# Side-chain swaps in a nanobody against a PemK/MazF family toxin

The target was a PemK/MazF family toxin of a type II toxin-antitoxin system, from the Bacteroidota/Chlorobiota group.

Target sequence: MVKRGEIYYDLRYEYPTLGNVDDKLIIILNKIYLPTQDIIAVPVATAKTSRKYNHGCNQRVGIFYLEANKDFFTNNTCVQLFVLNSGKTITEEKFQEKLNSKTMISKGILKSETIIKLVKCITDLKDDIPEFLHPFLF

Starting nanobody, numbered sequentially: QVQLVESGGGLVQAGGSLRLSCAASGISSPFGVMAWYRQDPGKQRALVARIFLRSSPYYDDSVKGRFTISRDNAKNTVHLQMNSLKPEDTAVYYCNAISDYDLDLYWGQGTQVTVSS

All structures and outcomes here were predicted by a model, and none was measured.

## Step 1

The nanobody received R54->S/L105->Q. In CDR2, R54 had rested against target N85 and S86; in CDR3, L105 had met target T49 and R51. The variant ranked lower than the start and was dropped. S54 kept the backbone hydrogen bond to N85 but lost S86, Q105 only grazed target Y53, and binder Y58 released target R60. The thinner interface probably explained the decline.

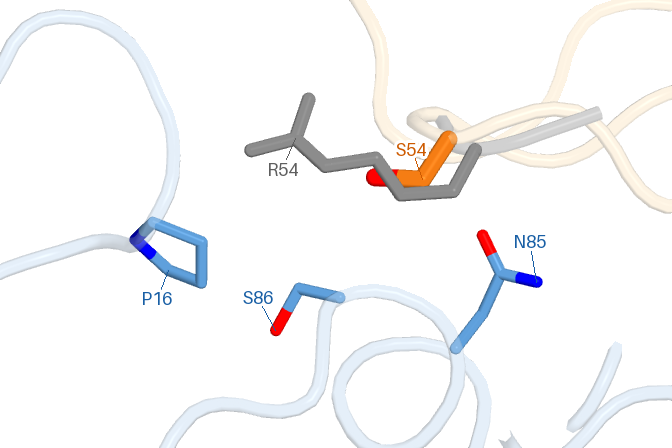
R54->S near target P16, N85 and S86, with the old side chain gray, the new one orange and target residues blue. Here and below, any dashes link polar atoms that lie close in one sampled model; a bond that most other predictions lack is treated as absent in the text.

## Step 2

G32->M/S55->Y/D100->T altered all three CDRs. G32 and S55 had brushed target F82 and N85, respectively; D100 had contacted target Y15, F82 and Q80. Predicted binding was far weaker. The model could not place the variant reliably, so no single swap could be blamed.

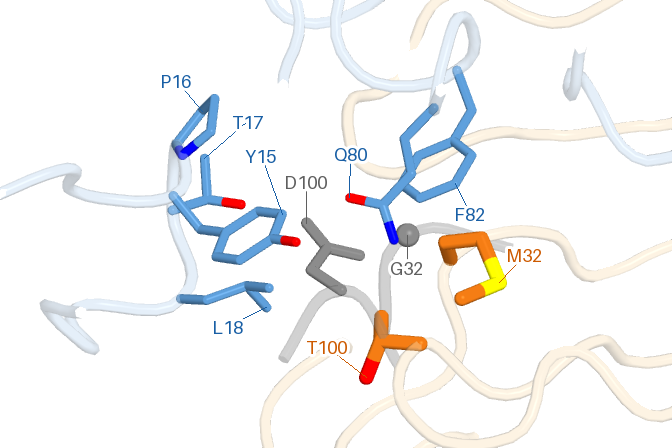
D100->T and G32->M with target Y15, T17, Q80 and F82.

## Step 3

In S29->L/Y101->S, the CDR1 serine had skimmed target T17 and L18, while the CDR3 tyrosine had leaned on target Y15 and N20. The pair was predicted to be severely damaging. No dependable binding geometry emerged, possibly because serine was too short to replace the ring against Y15.

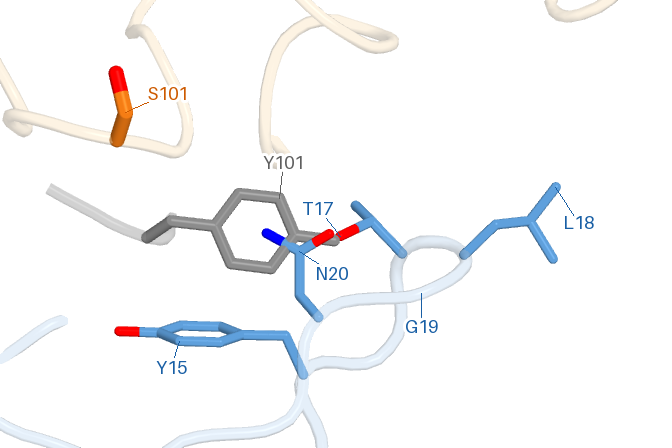
Y101->S beside target Y15, L18 and N20.

## Step 4

G32->N/R54->H replaced a glycine marginally touching target F82 and the arginine against target N85 and S86. This was predicted to diminish binding. N32 settled against F82, while H54 kept S86 and the backbone bond but lost its packing with N85. That loss may have outweighed the gain.

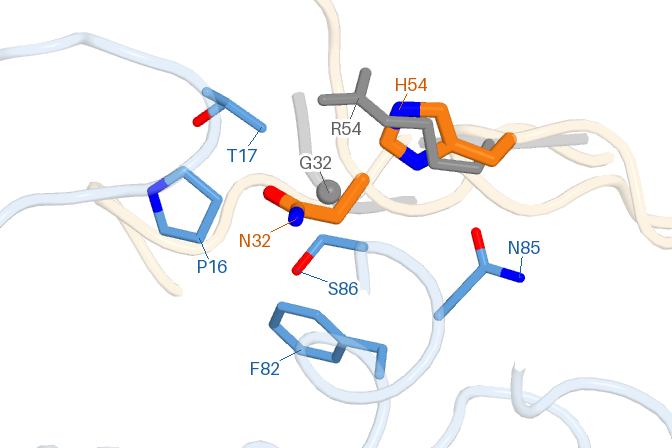
R54->H and G32->N near target F82, N85 and S86.

## Step 5

Next came S56->K/D104->Q. S56 in CDR2 had hydrogen-bonded to target D128, and D104 in CDR3 had lain at the fringe of target K48 and T49. The variant ranked far lower. Its placement was uncertain; although lysine complements aspartate in charge, it may not have fitted where serine did.

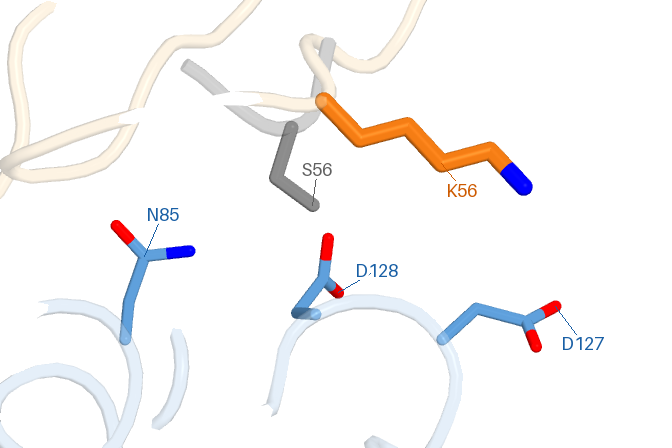
S56->K with target N85, D127 and D128.

## Step 6

The swaps were P30->G/Y101->R/D104->T. P30 in CDR1 had rested on target T17, Y101 on target Y15 and N20, and D104 had grazed target K48 and T49. The set was predicted to be advantageous and became the best design so far.

R101 kept Y15 and added a salt bridge to target D22 and a backbone hydrogen bond to target K24. G30 touched little and T104 nothing consistently, but binder S28 and D100 gained hydrogen bonds to target N20 and T17, respectively. The new charge pair plausibly helped, though no swap was tested alone.

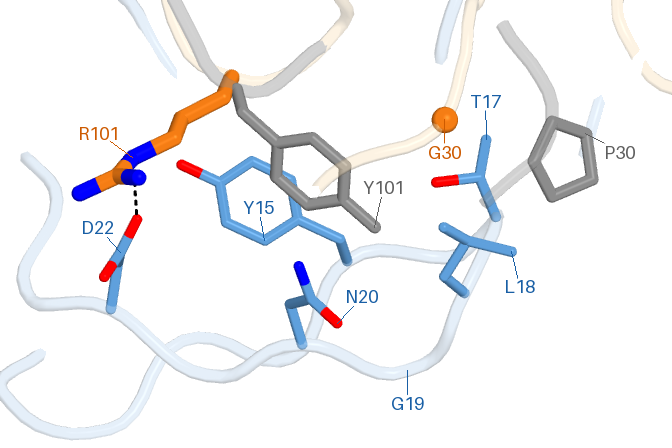
Y101->R and P30->G among target Y15, T17, N20 and D22.

## Step 7

S28->H/G30->L/V33->R reworked CDR1, where S28 had bonded through its backbone to target N20, G30 had brushed target T17 and L18, and V33 had sat against target F82. The swaps were predicted to destabilize the complex greatly. H28 lost the bond, L30 reached T17 as binder D100 left it, and R33 met target V61 instead of F82. A charge probably suited that nonpolar patch poorly.

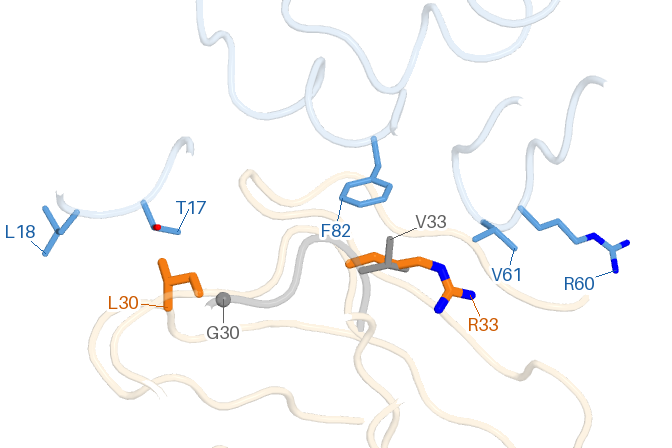
V33->R and G30->L near target T17, V61 and F82.

## Step 8

V33->D/S56->R changed the residues lying against target F82 and D128, respectively. Predicted binding was much weaker, and the model found no convincing arrangement. Burying a carboxylate beside a phenyl ring could have been costly, as could crowding at binder position 56.

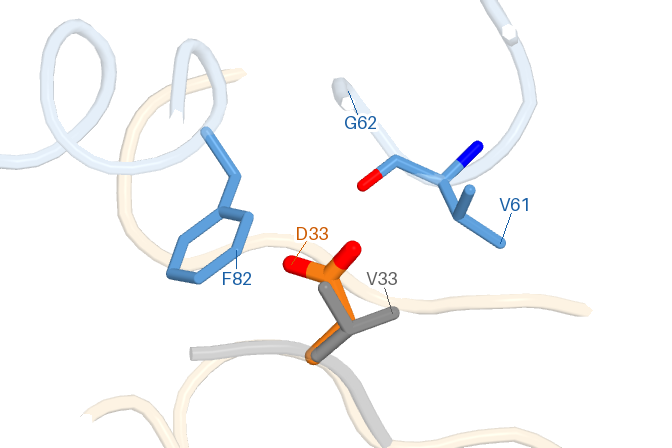
V33->D, overlaid on the earlier design's pose, with target V61, G62 and F82.

## Step 9

Before F31->A/R50->K/R101->G, F31 in CDR1 had hardly reached target T17. R50 in CDR2 had linked the target's R60 backbone and D128 carboxylate, and R101 had engaged target Y15, D22 and K24. The variant ranked far lower, with its position unresolved. Glycine cannot form a salt bridge, and lysine probably spanned two partners less well than arginine.

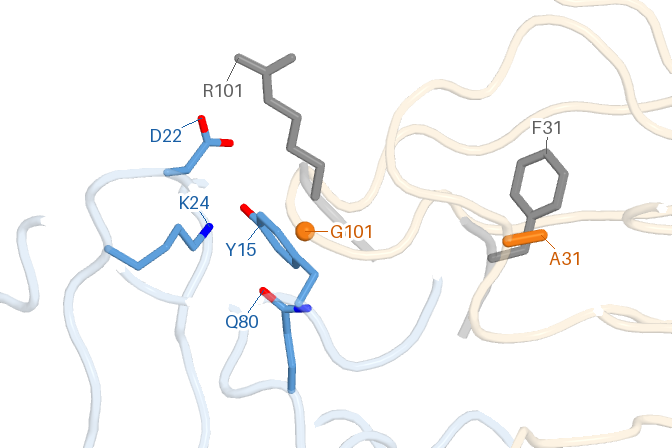
R101->G and F31->A, overlaid on the earlier design's pose, with target Y15, D22 and K24.

## Step 10

For V33->M/R54->Q/T104->Q, the old partners were target F82 for V33 and target N85 and S86 for R54; T104 had none that persisted. The combination was predicted to diminish binding sharply. M33 traded F82 for target V61, Q54 kept both partners, and Q104 hydrogen-bonded to target T49. Other contacts came and went, without clearly explaining so large a drop.

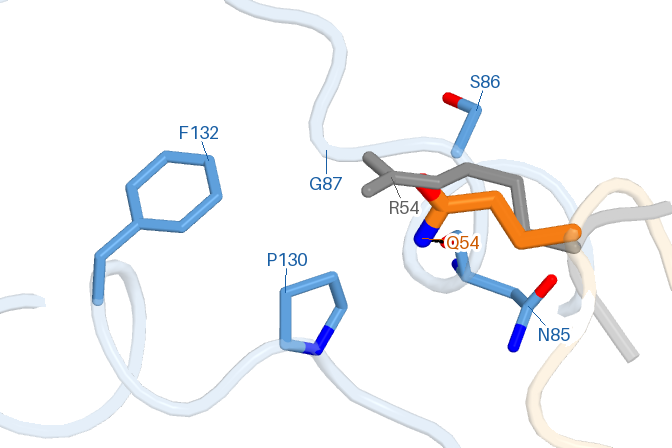
R54->Q beside target N85, S86 and G87.

## Step 11

L53->I/L105->E replaced two leucines. L53 in CDR2 had touched target P16 and T17, with a backbone bond to target N85; L105 had lain along target R51. The pair was predicted to boost binding and was carried forward.

I53 gave up P16, kept T17 and N85, and reached target F82, V83 and S86. E105 added a salt bridge to R51, which the neutral glutamine of step 1 could not offer. Better nonpolar fit, charge pairing or both may have contributed.

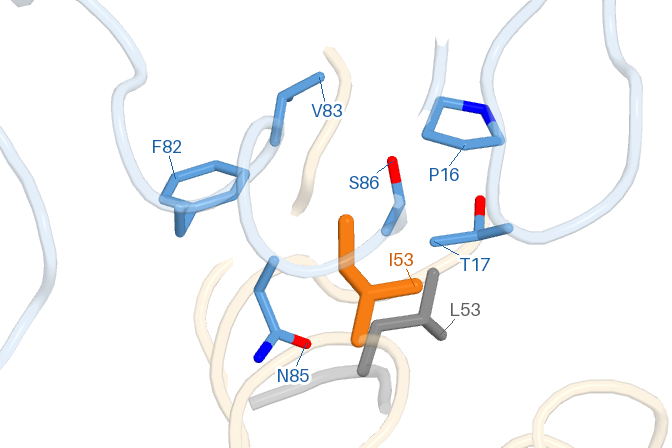
L53->I among target T17, F82, V83, N85 and S86.

## Step 12

R50->T/I53->A/Y58->T shortened three CDR2 side chains. R50 had bridged target R60 and D128, I53 had nestled among target T17, F82, V83 and S86, and Y58 had hydrogen-bonded to R60. The result ranked far lower. T50 touched R60 without either polar link, A53 made only faint contact, and T58 had no lasting partner. The replacements were apparently too short.

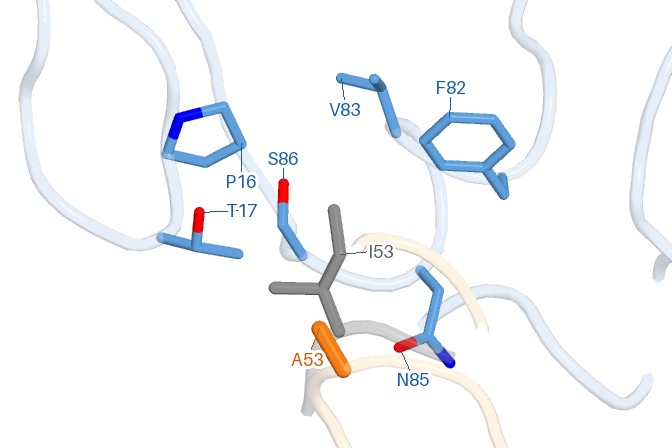
I53->A with target T17, F82, V83 and S86.

## Step 13

F31->E/F52->R exchanged two rings for charges. F31 had skimmed target T17, while F52 in CDR2 had contacted target R60, V61, G62, F82, N85 and D128. This was predicted to be highly damaging. No trustworthy complex emerged, perhaps because arginine fitted the ring's site poorly and repelled R60.

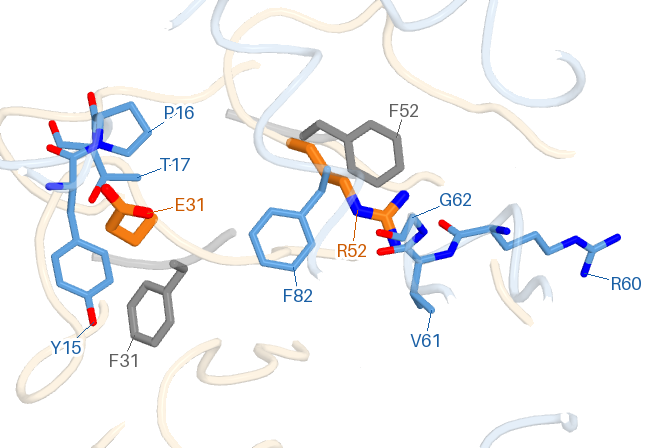
F52->R and F31->E, overlaid on the earlier design's pose, with target T17, R60, V61 and F82.

## Step 14

G32->R/L103->F altered the glycine near target F82 and a CDR3 leucine seated among target A45, I63, C78, Q80 and F82. Predicted binding was far weaker. The nanobody's placement was unreliable, and either larger side chain might have crowded F82.

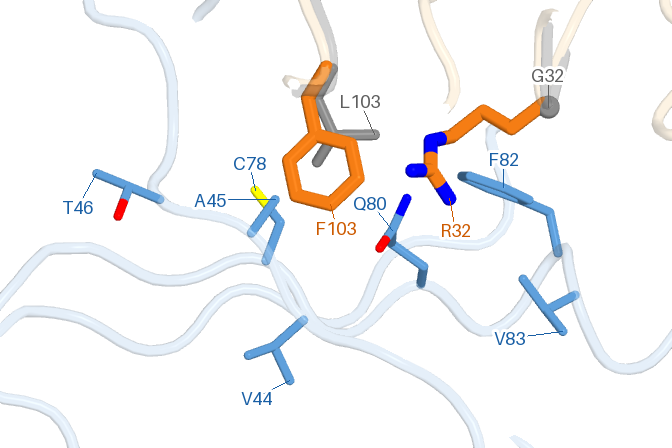
L103->F and G32->R, overlaid on the earlier design's pose, with target A45, C78, Q80 and F82.

## Step 15

S28->T/D100->R/L103->M followed. S28 had grazed target L18 and N20; D100 had engaged target Y15, T17 and Q80; L103 had occupied the pocket beside target A45. The variant ranked much lower. T28 made a backbone bond to N20, R100 exchanged the T17 hydrogen bond for one to target P16's backbone, and M103 lost A45. Those losses may have mattered more than R100's added packing with L18 and target F82.

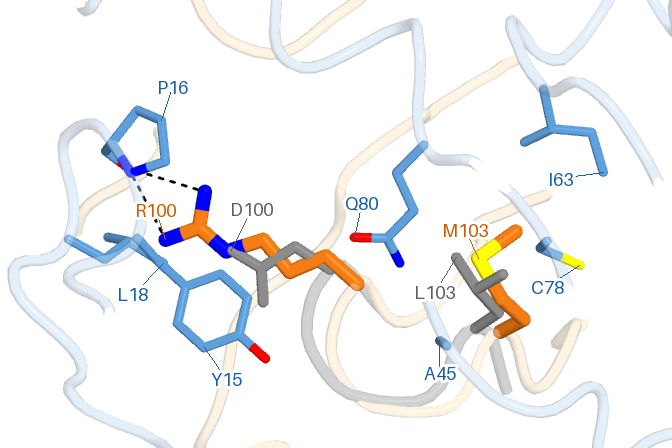
L103->M and D100->R near target Y15, P16, A45 and Q80.

## Step 16

I98->L/D100->E changed CDR3, where I98 had rested on target V61 and D100 had met target Y15, T17 and Q80. The swaps were predicted to stabilize the complex and were kept. L98 only brushed target R51, Y53 and I63. E100 retained its partners and added a hydrogen bond to T17's backbone, while binder N73 also reached T17. Glutamate's extra reach was a plausible cause, though it was not isolated.

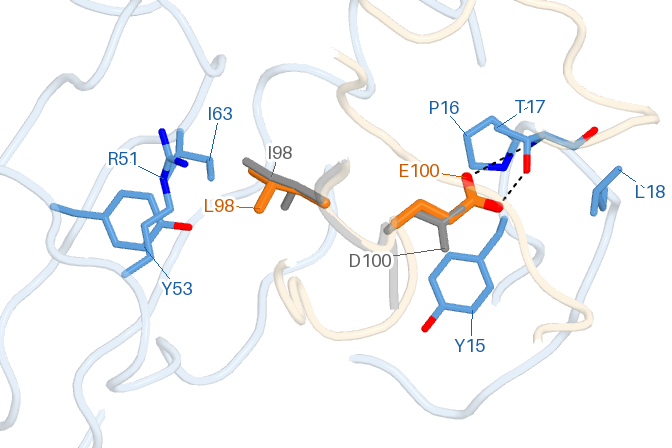
D100->E and I98->L with target Y15, T17, R51 and I63.

## Step 17

In S29->F/E100->W/T104->E, S29 had lightly touched target L18 and N20, E100 had held target Y15, T17 and Q80, and T104 had grazed target K48. The set was predicted to be strongly damaging. F29 lay against Y15 and N20, W100 spread onto target P16, F82 and V83, and E104 found no stable partner. Binder I53 lost P16 and F82, suggesting that tryptophan competed for its surface.

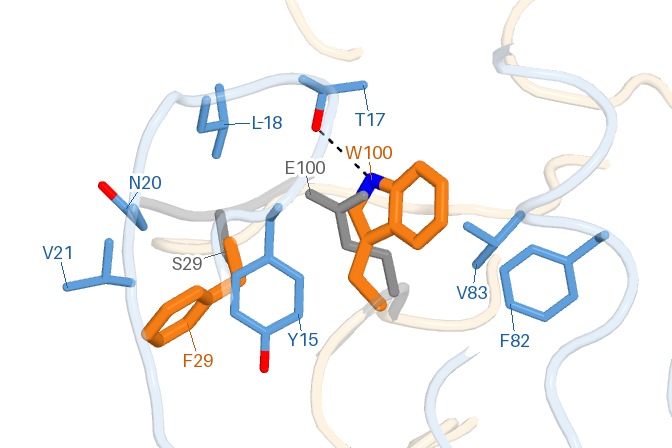
E100->W and S29->F among target Y15, T17, N20 and F82.

## The final design

The best design came from step 16 and ranked far higher than the start. It carried P30->G/L53->I/I98->L/D100->E/Y101->R/D104->T/L105->E.

Final sequence: QVQLVESGGGLVQAGGSLRLSCAASGISSGFGVMAWYRQDPGKQRALVARIFIRSSPYYDDSVKGRFTISRDNAKNTVHLQMNSLKPEDTAVYYCNALSERDLTEYWGQGTQVTVSS

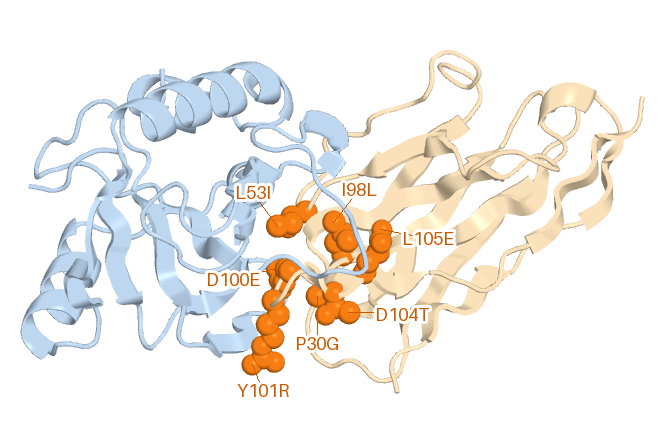
The whole final complex, with the target pale blue, the binder pale orange and side chains that differ from the start as orange spheres.

## What the target wanted

The predictions favored a nonpolar center around target F82, built from binder V33, aromatic F52, and branched I53 and L103. Around it they favored matched charges: binder R50 with target D128, binder R101 with target D22, and binder E105 with target R51. Binder E100, S56 and Y58 supplied hydrogen bonds to target T17, D128 and R60, respectively. The backbone of binder residues 53 to 55 held target N85, with arginine preferred at 54.

Lower-ranked variants put charges at binder positions 33 or 52, enlarged G32, shortened R50, I53 or residue 101, replaced L103, or placed bulky residues at 56 or 100. Because swaps always came in groups, these are inferred patterns to avoid rather than verdicts on single residues.